The target is a Sen15 domain-containing protein from Glomeromycetes fungi, named for a subunit of the tRNA-splicing endonuclease. Its sequence, possibly a single domain, is: MRTMNVISALEQITPFCEKYPQSATHLSQVYLDLTKAKAWKEVKVIEIEPLQRCVIFGNANTETETQIIVPCSSSESWSIERITLLFSSLQSFLNKPSYKSVTLAITFPDSTVVYYKVHEGIVPPTNNCVG

The site spanned helices, strands and loops, mixing hydrophobic patches with charged side chains. The starting binder was an antibody Fv: VH: EVQLVESGGGLVQPGGSLRLSCAASGFTISDYEIHWVRQAPGKGLEWVGLIIPKEEIMIYDPKFQDRATISADNSKNTAYLQMNSLRAEDTAVYYCARESENALDYWGQGTLVTVSS VL: DIQMTQSPSSLSASVGDRVTITCRASRDIGKQLNWYQQKPGKAPKVLIYYADELEEGVPSRFSGSGSGTDYTLTISSLQPEDFATYYCLQSLSYPYTFGQGTKVEIK

Predicted complex (target, then binder):
Amino acid sequence: MRTMNVISALEQITPFCEKYPQSATHLSQVYLDLTKAKAWKEVKVIEIEPLQRCVIFGNANTETETQIIVPCSSSESWSIERITLLFSSLQSFLNKPSYKSVTLAITFPDSTVVYYKVHEGIVPPTNNCVG
Amino acid sequence: EVQLVESGGGLVQPGGSLRLSCAASGFTISDYEIHWVRQAPGKGLEWVGLIIPKEEIMIYDPKFQDRATISADNSKNTAYLQMNSLRAEDTAVYYCARESENALDYWGQGTLVTVSS
Amino acid sequence: DIQMTQSPSSLSASVGDRVTITCRASRDIGKQLNWYQQKPGKAPKVLIYYADELEEGVPSRFSGSGSGTDYTLTISSLQPEDFATYYCLQSLSYPYTFGQGTKVEIK
Repeated sequence: MRTMNVISALEQITPFCEKYPQSATHLSQVYLDLTKAKAWKEVKVIEIEPLQRCVIFGNANTETETQIIVPCSSSESWSIERITLLFSSLQSFLNKPSYKSVTLAITFPDSTVVYYKVHEGIVPPTNNCVG
Repeated sequence: EVQLVESGGGLVQPGGSLRLSCAASGFTISDYEIHWVRQAPGKGLEWVGLIIPKEEIMIYDPKFQDRATISADNSKNTAYLQMNSLRAEDTAVYYCARESENALDYWGQGTLVTVSS
Repeated sequence: DIQMTQSPSSLSASVGDRVTITCRASRDIGKQLNWYQQKPGKAPKVLIYYADELEEGVPSRFSGSGSGTDYTLTISSLQPEDFATYYCLQSLSYPYTFGQGTKVEIK
């Protein structure tokens, strides 16, 4: 259904890229990876203004758990403080009392996207991401 | 046939609370977003908030954040809106609506809440 | 919040007239705009989604256009059942926000 709508899909996320240009490339790459390459059934971009970035609600099909996907660069560092801020901002904005995990969607210069689940209170590996 | 039916409206005193129900039939609410929209007499439409029942995610217009609670009971296929600390300006018809493809495609008939001093 | 400015606030028209209603967003909303029709005492009904997609069952005399910040609803030949209040809604980001409404009345 959505594979023929690449131009329309990019148009729908352009306002998010315009508002948050520092993460626009990562958002676009991850959005297309989820909608086109993985053909996820439900993909919705959400502005999280306290974080000054967007996240994506993603669901591969109706039988799987919806994930909160955080598009980011392989060059970003994710300290305990940043992870804590991420979870607290999401909990406050979405009014959900606790998220057990979110998924970092880590983009690389070669257009590879790696998905890494992060649990609240757990520090990511020292190399920032698992490849 | 997709239907949404609101109930629970009526007369409420200032400072009181309202608890509205939105009973859905013809679809499963946990597959959709359920929104609450209100309309004061003779005024325009005002978005209150939503729930994604499957995820237990609630998002509110900031002006209602401190006194509104949206919830759902998936076993009853029903969503709820609770508002506290009511004022005269909360007098409105309250609608629930389903979102599909970025649009509110089905709406209930609305339930009137009157807040009078 | 994204503010939606709708104009005119009201208009008078005759059956058969071409009617145009505009909606301006305070920022680019990427065609994530709906149009709703509401008759007195009734719930709103969606006419147009994604700025220009006609909802199933809506008469073809209704059309939408626009991009970026400026959007238009057009009724090509007004019918008696079209006298109503029309609202735009941006569905790009939360909170969702409606325009103030346009009341279409009999001349």

All structures and binding effects here were computed, not measured. Numbering is sequential along each chain, and binder residues are labelled heavy or light.

At the outset, heavy Glu33 and Glu99 formed salt bridges with target Lys44. Heavy CDR2 lay against target Phe57 and Leu94, while light Leu92 covered target Pro15 and Phe16. Each candidate was built on and compared with the reference, the best design up to that point.

The first candidate changed heavy Met58 to Leu and light Asp28 to Trp, and the prediction placed it far below the reference. The methionine had packed against target Asn95 and hydrogen-bonded through its backbone to Leu94 and Asn95. The aspartate had sat near target Glu18. Removing that like-charge pairing looked attractive, but the complex could not be modelled reliably, leaving the cause unclear.

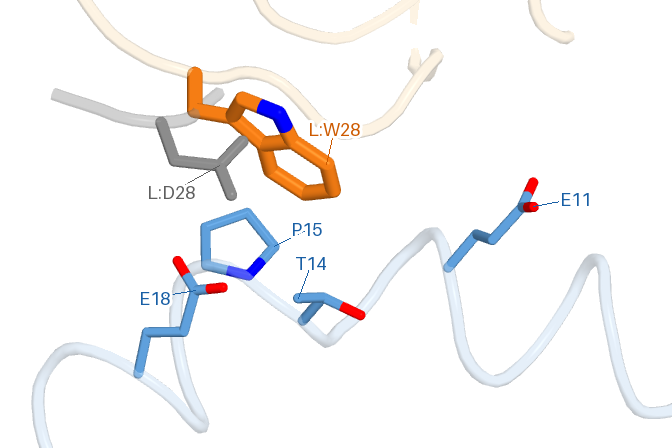
Light Asp28 to Trp near target Glu11, Thr14, Pro15 and Glu18, with the old side chain gray, the new one orange and target residues blue. In every panel, a dashed line is a polar contact in that particular model; the text follows the consensus of the predictions, so the two can differ.

With heavy Glu56 to Lys and light Tyr96 to Gly, the binder was predicted to bind more loosely. Heavy position 56 only grazed the target with either charge, and the glycine gave up a marginal contact with target Lys44. Such small differences explain little, though losing the ring may have left light CDR3 less well supported.

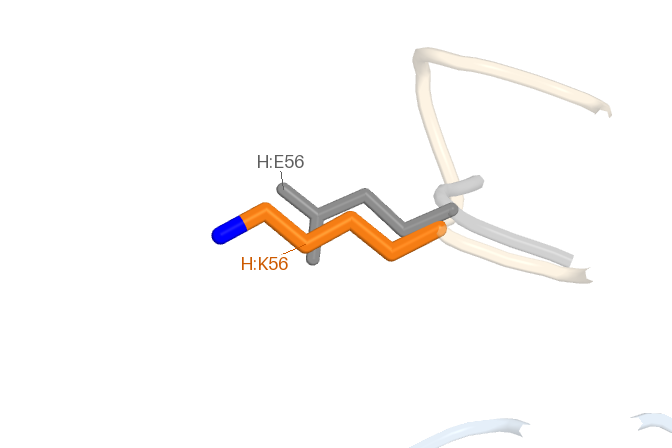
Heavy Glu56 to Lys, with no target residue near enough to draw.

Changing heavy Glu55 to Asp and light Glu53 to Ser greatly tightened the modelled grip. The shorter acid kept its contacts with target Thr66 and Lys96 and added a hydrogen bond to the Thr66 backbone, despite approaching target Glu65. The serine merely brushed target Val6. Meanwhile, target Arg2 gained a backbone hydrogen bond from heavy Ser100, packing from light Tyr49 and a salt bridge with light Glu55. Either region could account for the gain, and both changes were carried forward.

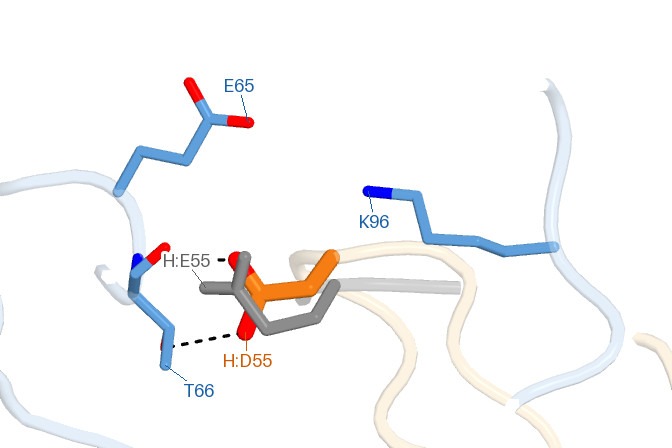
Heavy Glu55 to Asp beside target Glu65, Thr66 and Lys96.

A candidate combining heavy Asp55 to Glu and Ser100 to Thr with light Ser53 to Glu and Tyr94 to Phe was computed to fall far below the reference. Heavy Glu55 gained a salt bridge with target Lys96 but lost the hydrogen bond to the Thr66 side chain. Heavy Thr100 let go of target Arg2, and light Glu53 made no lasting contact. Lacking a hydroxyl, light Phe94 lost the hydrogen bond to target Lys44, and it also left target Phe93.

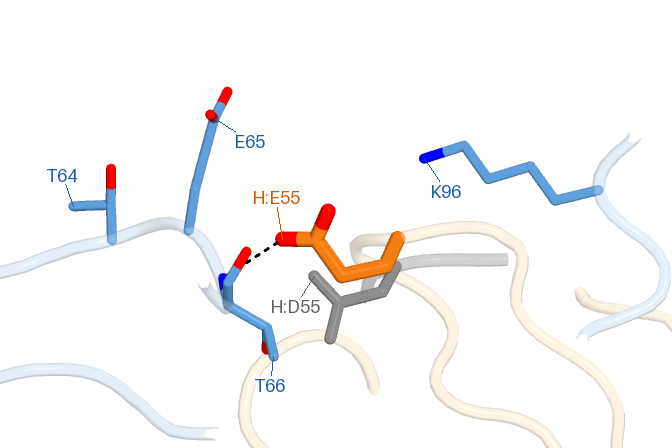
Heavy Asp55 to Glu among target Thr64, Glu65, Thr66 and Lys96.

Making just heavy Asp55 to Glu and light Tyr94 to Phe also gave much weaker predicted binding. The hydrogen bonds these side chains had made to target Thr66 and Lys44 disappeared, and a salt bridge to target Lys96 apparently could not compensate. This pair was enough to do the damage, although neither change was isolated.

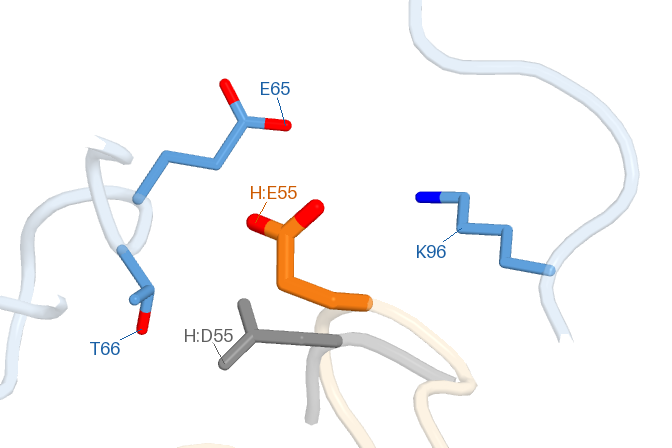
Heavy Asp55 to Glu with target Glu65, Thr66 and Lys96.

The binder next received heavy Asp55 to Lys, Ser100 to Lys and Glu101 to Asp, plus light Ser53 to Gly, and its computed grip loosened sharply. Heavy Lys55 no longer hydrogen-bonded to target Thr66, and neighboring heavy Lys54 lost its bonds to the target backbone at Thr62 and Thr64, suggesting a disturbed loop. Heavy Asp101 gained a salt bridge with target Arg2 but approached target Glu42. Heavy position 100 lost its bond to that arginine, and the glycine made no contact.

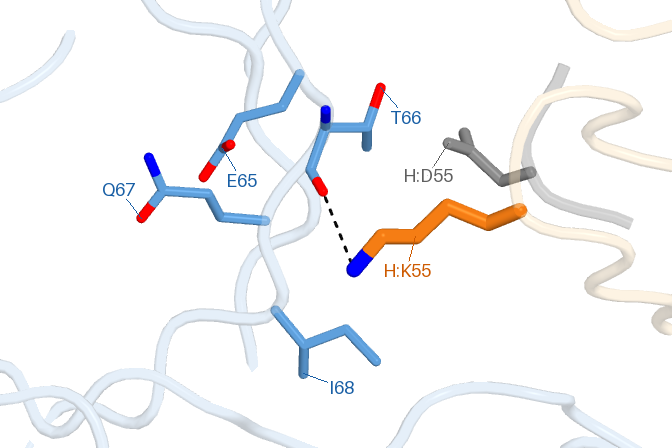
Heavy Asp55 to Lys near target Glu65, Thr66, Gln67 and Ile68.

Modelling put light Tyr49 to Gln, Ser53 to Ala, Leu92 to Tyr and Tyr94 to Val far below the reference. No dependable binding arrangement emerged. The old residues had touched target Arg2, Val6, the Pro15 and Phe16 patch, and Lys44 and Ile46, so several supports may have failed together.

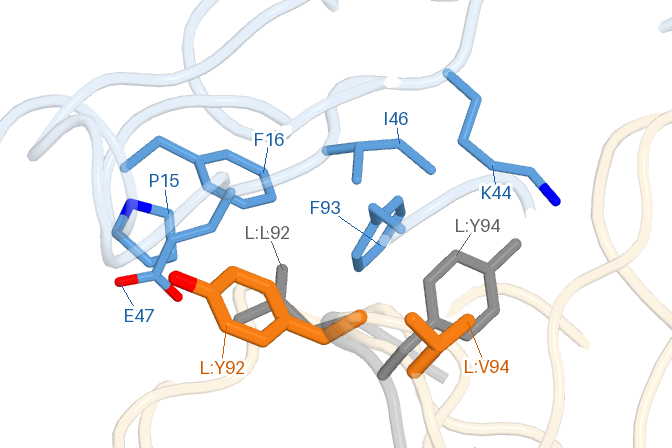
Light Leu92 to Tyr and Tyr94 to Val with target Pro15, Phe16, Lys44, Ile46, Glu47 and Phe93.

With light Arg27 to Met and Leu92 to Gln, expected binding was much looser, and the placement on the target was uncertain. The arginine had paired with target Glu47 and hydrogen-bonded to the Pro15 backbone, jobs methionine cannot do. Glutamine also put a polar amide where leucine had met a hydrophobic patch.

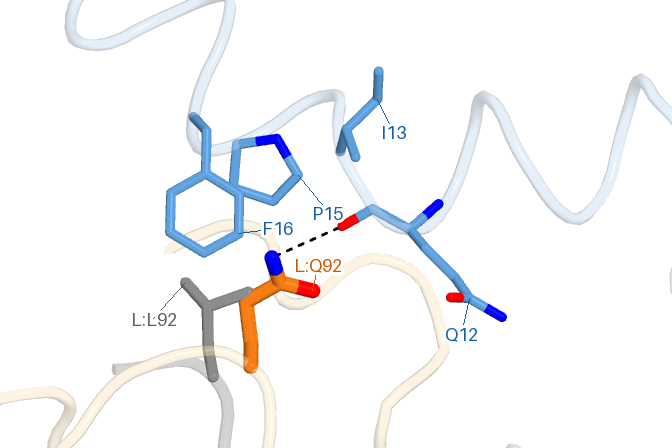
Light Leu92 to Gln beside target Gln12, Ile13, Pro15 and Phe16.

Changing heavy Met58 to Trp and light Arg27 to Gly severely weakened the predicted hold, again without a trustworthy complex. Glycine removed the side chain that had reached target Glu47 and Pro15. Heavy Met58 had bound target Leu94 and Asn95 through its backbone, and a different side chain might disturb that geometry.

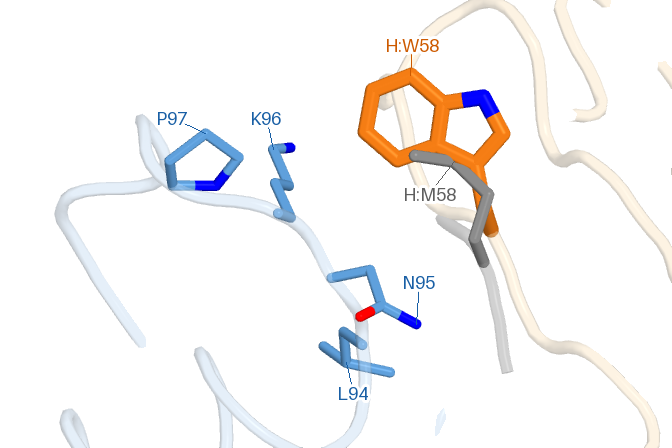
Heavy Met58 to Trp near target Leu94, Asn95, Lys96 and Pro97.

The candidate with heavy Asp105 to Pro and light Leu92 to Ala came out below the reference in the prediction. Proline gave up a salt bridge with target Arg2, which also parted from heavy Ser100 and light Tyr49. Alanine seemed too short for leucine's patch, only skimming target Phe16 and Val45. A new hydrogen bond from heavy Asn102 to target Lys44 evidently did not make up the difference.

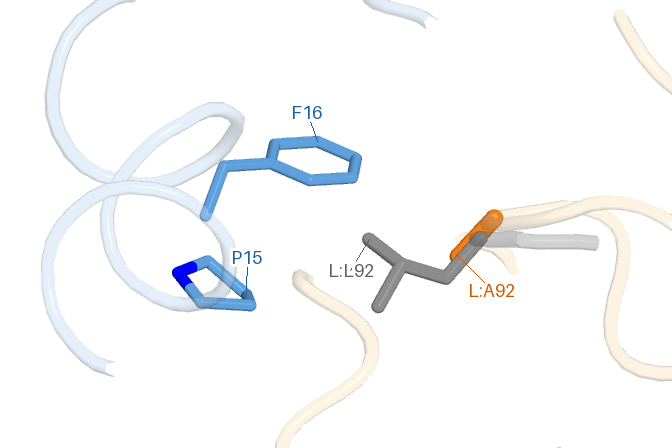
Light Leu92 to Ala with target Pro15 and Phe16.

With light Tyr49 to Phe and Tyr96 to Trp, the binder was predicted to bind more tightly, and both changes entered the reference. Phenylalanine lay against target Arg2 as tyrosine had, while tryptophan lost a hydrogen bond to target Lys44. Heavy Asp55 no longer sat close to target Glu65, perhaps easing repulsion, but heavy Ile57 left target Phe57. The contacts do not clearly explain this gain.

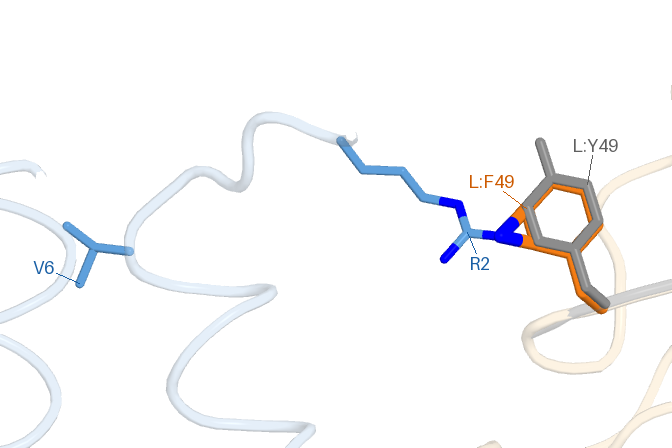
Light Tyr49 to Phe beside target Arg2 and Val6.

Introducing heavy Asp55 to Leu, Glu56 to Asp and Ile59 to Glu with light Phe49 to Tyr loosened the modelled grip greatly and left the new contacts unresolved. Leucine cannot reproduce the aspartate's side-chain hydrogen bonds to target Thr66, and glutamate brought charge where isoleucine had rested on target Phe93. Those are likelier culprits than the two conservative changes.

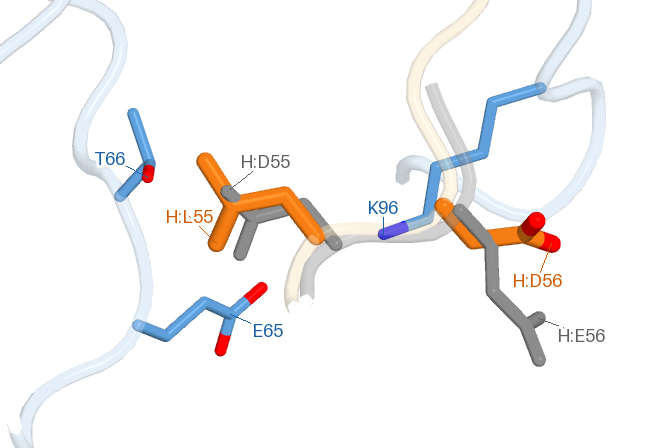
Heavy Asp55 to Leu and Glu56 to Asp, laid onto the earlier design's pose, with target Glu65, Thr66 and Lys96.

The computation placed heavy Glu33 to Asp, Pro53 to Val, Ser100 to Gly and Ala103 to Ile above the reference, and all four were kept. The aspartate preserved the salt bridge with target Lys44, and the isoleucine reached target Arg2, which alanine had not. The valine and glycine, like their predecessors, made no persistent contact. Heavy Asn102 now bonded to target Lys44, heavy Asp105 packed against target Arg2, and heavy Ile57 regained target Phe57, although heavy Asp55 lost its bond to the target Thr66 backbone. Better enclosure of the two basic residues is a plausible reason, but no single change can claim it.

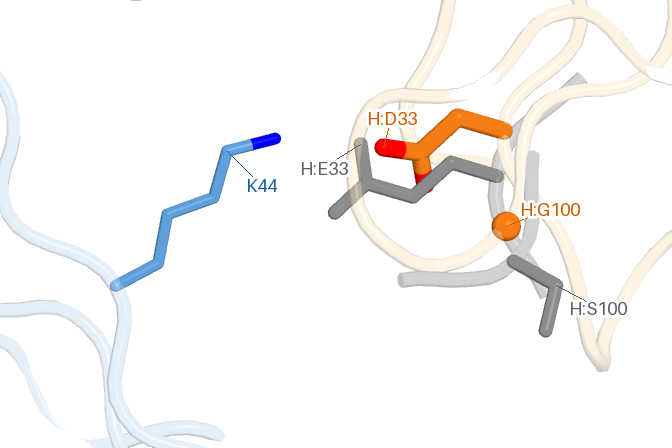
Heavy Glu33 to Asp and Ser100 to Gly with target Lys44.

With heavy Ile103 to Pro and light Phe49 to Tyr, predicted binding was about the same, so the reference stayed. Both positions lost contact with target Arg2, as did heavy Asp105, and heavy Asn102 released target Lys44. The contacts would have suggested a loss, which cautions against crediting them with the preceding gain.

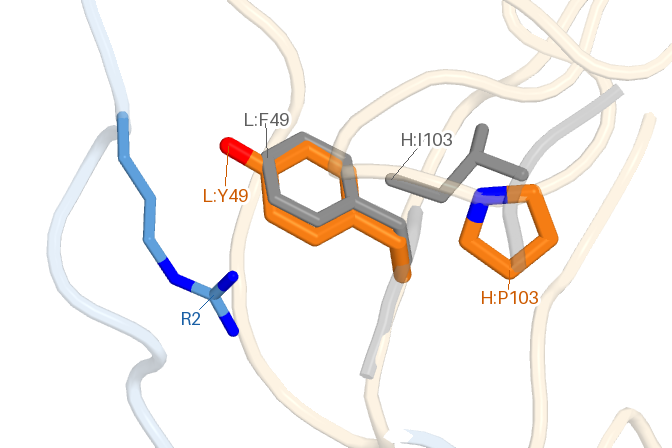
Light Phe49 to Tyr and heavy Ile103 to Pro near target Arg2.

Changing light Leu92 to His and Ser93 to Tyr made the expected grip far weaker, with no convincing fit to inspect. The leucine had covered target Pro15 and Phe16, and the serine had hydrogen-bonded to target Glu47. A polar ring followed by a bulky one probably suited that surface poorly.

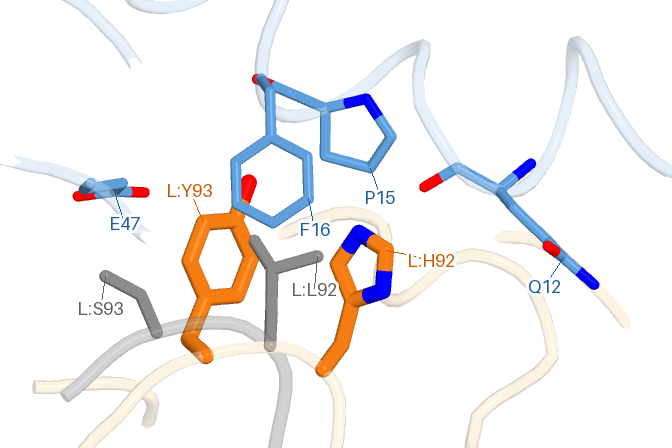
Light Leu92 to His and Ser93 to Tyr among target Gln12, Pro15, Phe16 and Glu47.

A candidate carrying heavy Asp33 to Lys and Ile57 to Val with light Lys31 to Ile and Tyr94 to Gly was predicted to rank far below the reference. Target Lys44 now faced a lysine in place of an acid and also lost the tyrosine's hydrogen bond. Packing thinned too, as the valine fell short of target Phe57 and Lys96, light position 31 left target Ile7, and the glycine abandoned target Ile46.

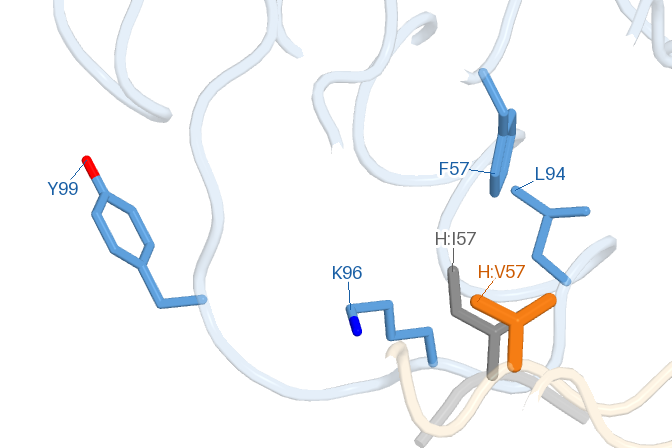
Heavy Ile57 to Val with target Phe57, Leu94, Lys96 and Tyr99.

With light Phe49 to Tyr and Ser53 to Glu, modelled binding roughly matched the reference, which was retained. The tyrosine still lay against target Arg2, and the glutamate packed against target Val6. Since both changes restored starting residues, the earlier gains may have owed more to their companions, heavy Asp55 and light Trp96.

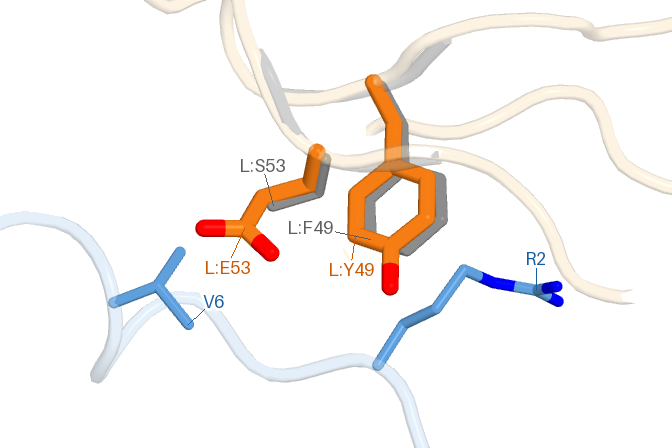
Light Phe49 to Tyr and Ser53 to Glu beside target Arg2 and Val6.

The best design overall carried heavy Asp33, Val53, Asp55, Gly100 and Ile103 with light Phe49, Ser53 and Trp96. It was predicted to be far better than the start, with a confidently modelled interface. Its sequence was: VH: EVQLVESGGGLVQPGGSLRLSCAASGFTISDYDIHWVRQAPGKGLEWVGLIIVKDEIMIYDPKFQDRATISADNSKNTAYLQMNSLRAEDTAVYYCAREGENILDYWGQGTLVTVSS VL: DIQMTQSPSSLSASVGDRVTITCRASRDIGKQLNWYQQKPGKAPKVLIFYADSLEEGVPSRFSGSGSGTDYTLTISSLQPEDFATYYCLQSLSYPWTFGQGTKVEIK

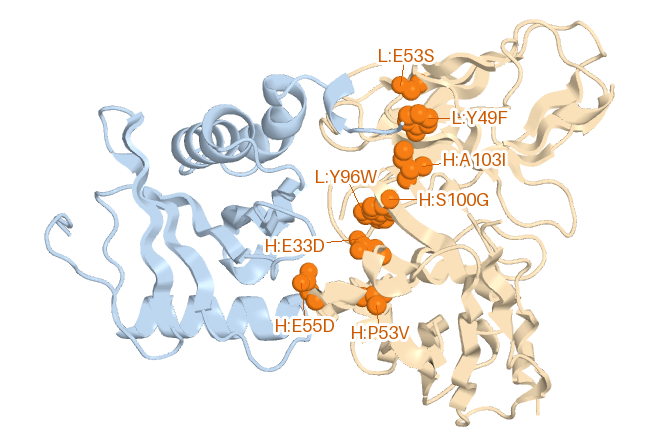
The whole final complex, with the target pale blue, the binder pale orange and side chains that differ from the start as orange spheres.

For this target, the predictions favor surrounding its Lys44 with acids at heavy 33 and 99 and a tyrosine hydroxyl at light 94, and meeting its Thr66 with a short aspartate at heavy 55. They favor leucine at light 92 over target Pro15 and Phe16, and isoleucines at heavy 52, 57 and 59 over target Phe57, Phe93 and Leu94. The better designs also kept light Arg27 paired with target Glu47, and heavy Met58 bonded through its backbone to target Leu94 and Asn95. The edge near target Arg2 and Val6 appeared more forgiving, accepting Phe or Tyr at light 49, Ser or Glu at light 53, and Ile or Pro at heavy 103.

The predictions argue against positive charge facing target Lys44, replacing heavy Asp55 or light Tyr94, and putting polar or undersized side chains on the hydrophobic patches. Because every candidate combined changes, each of these preferences remains an inference.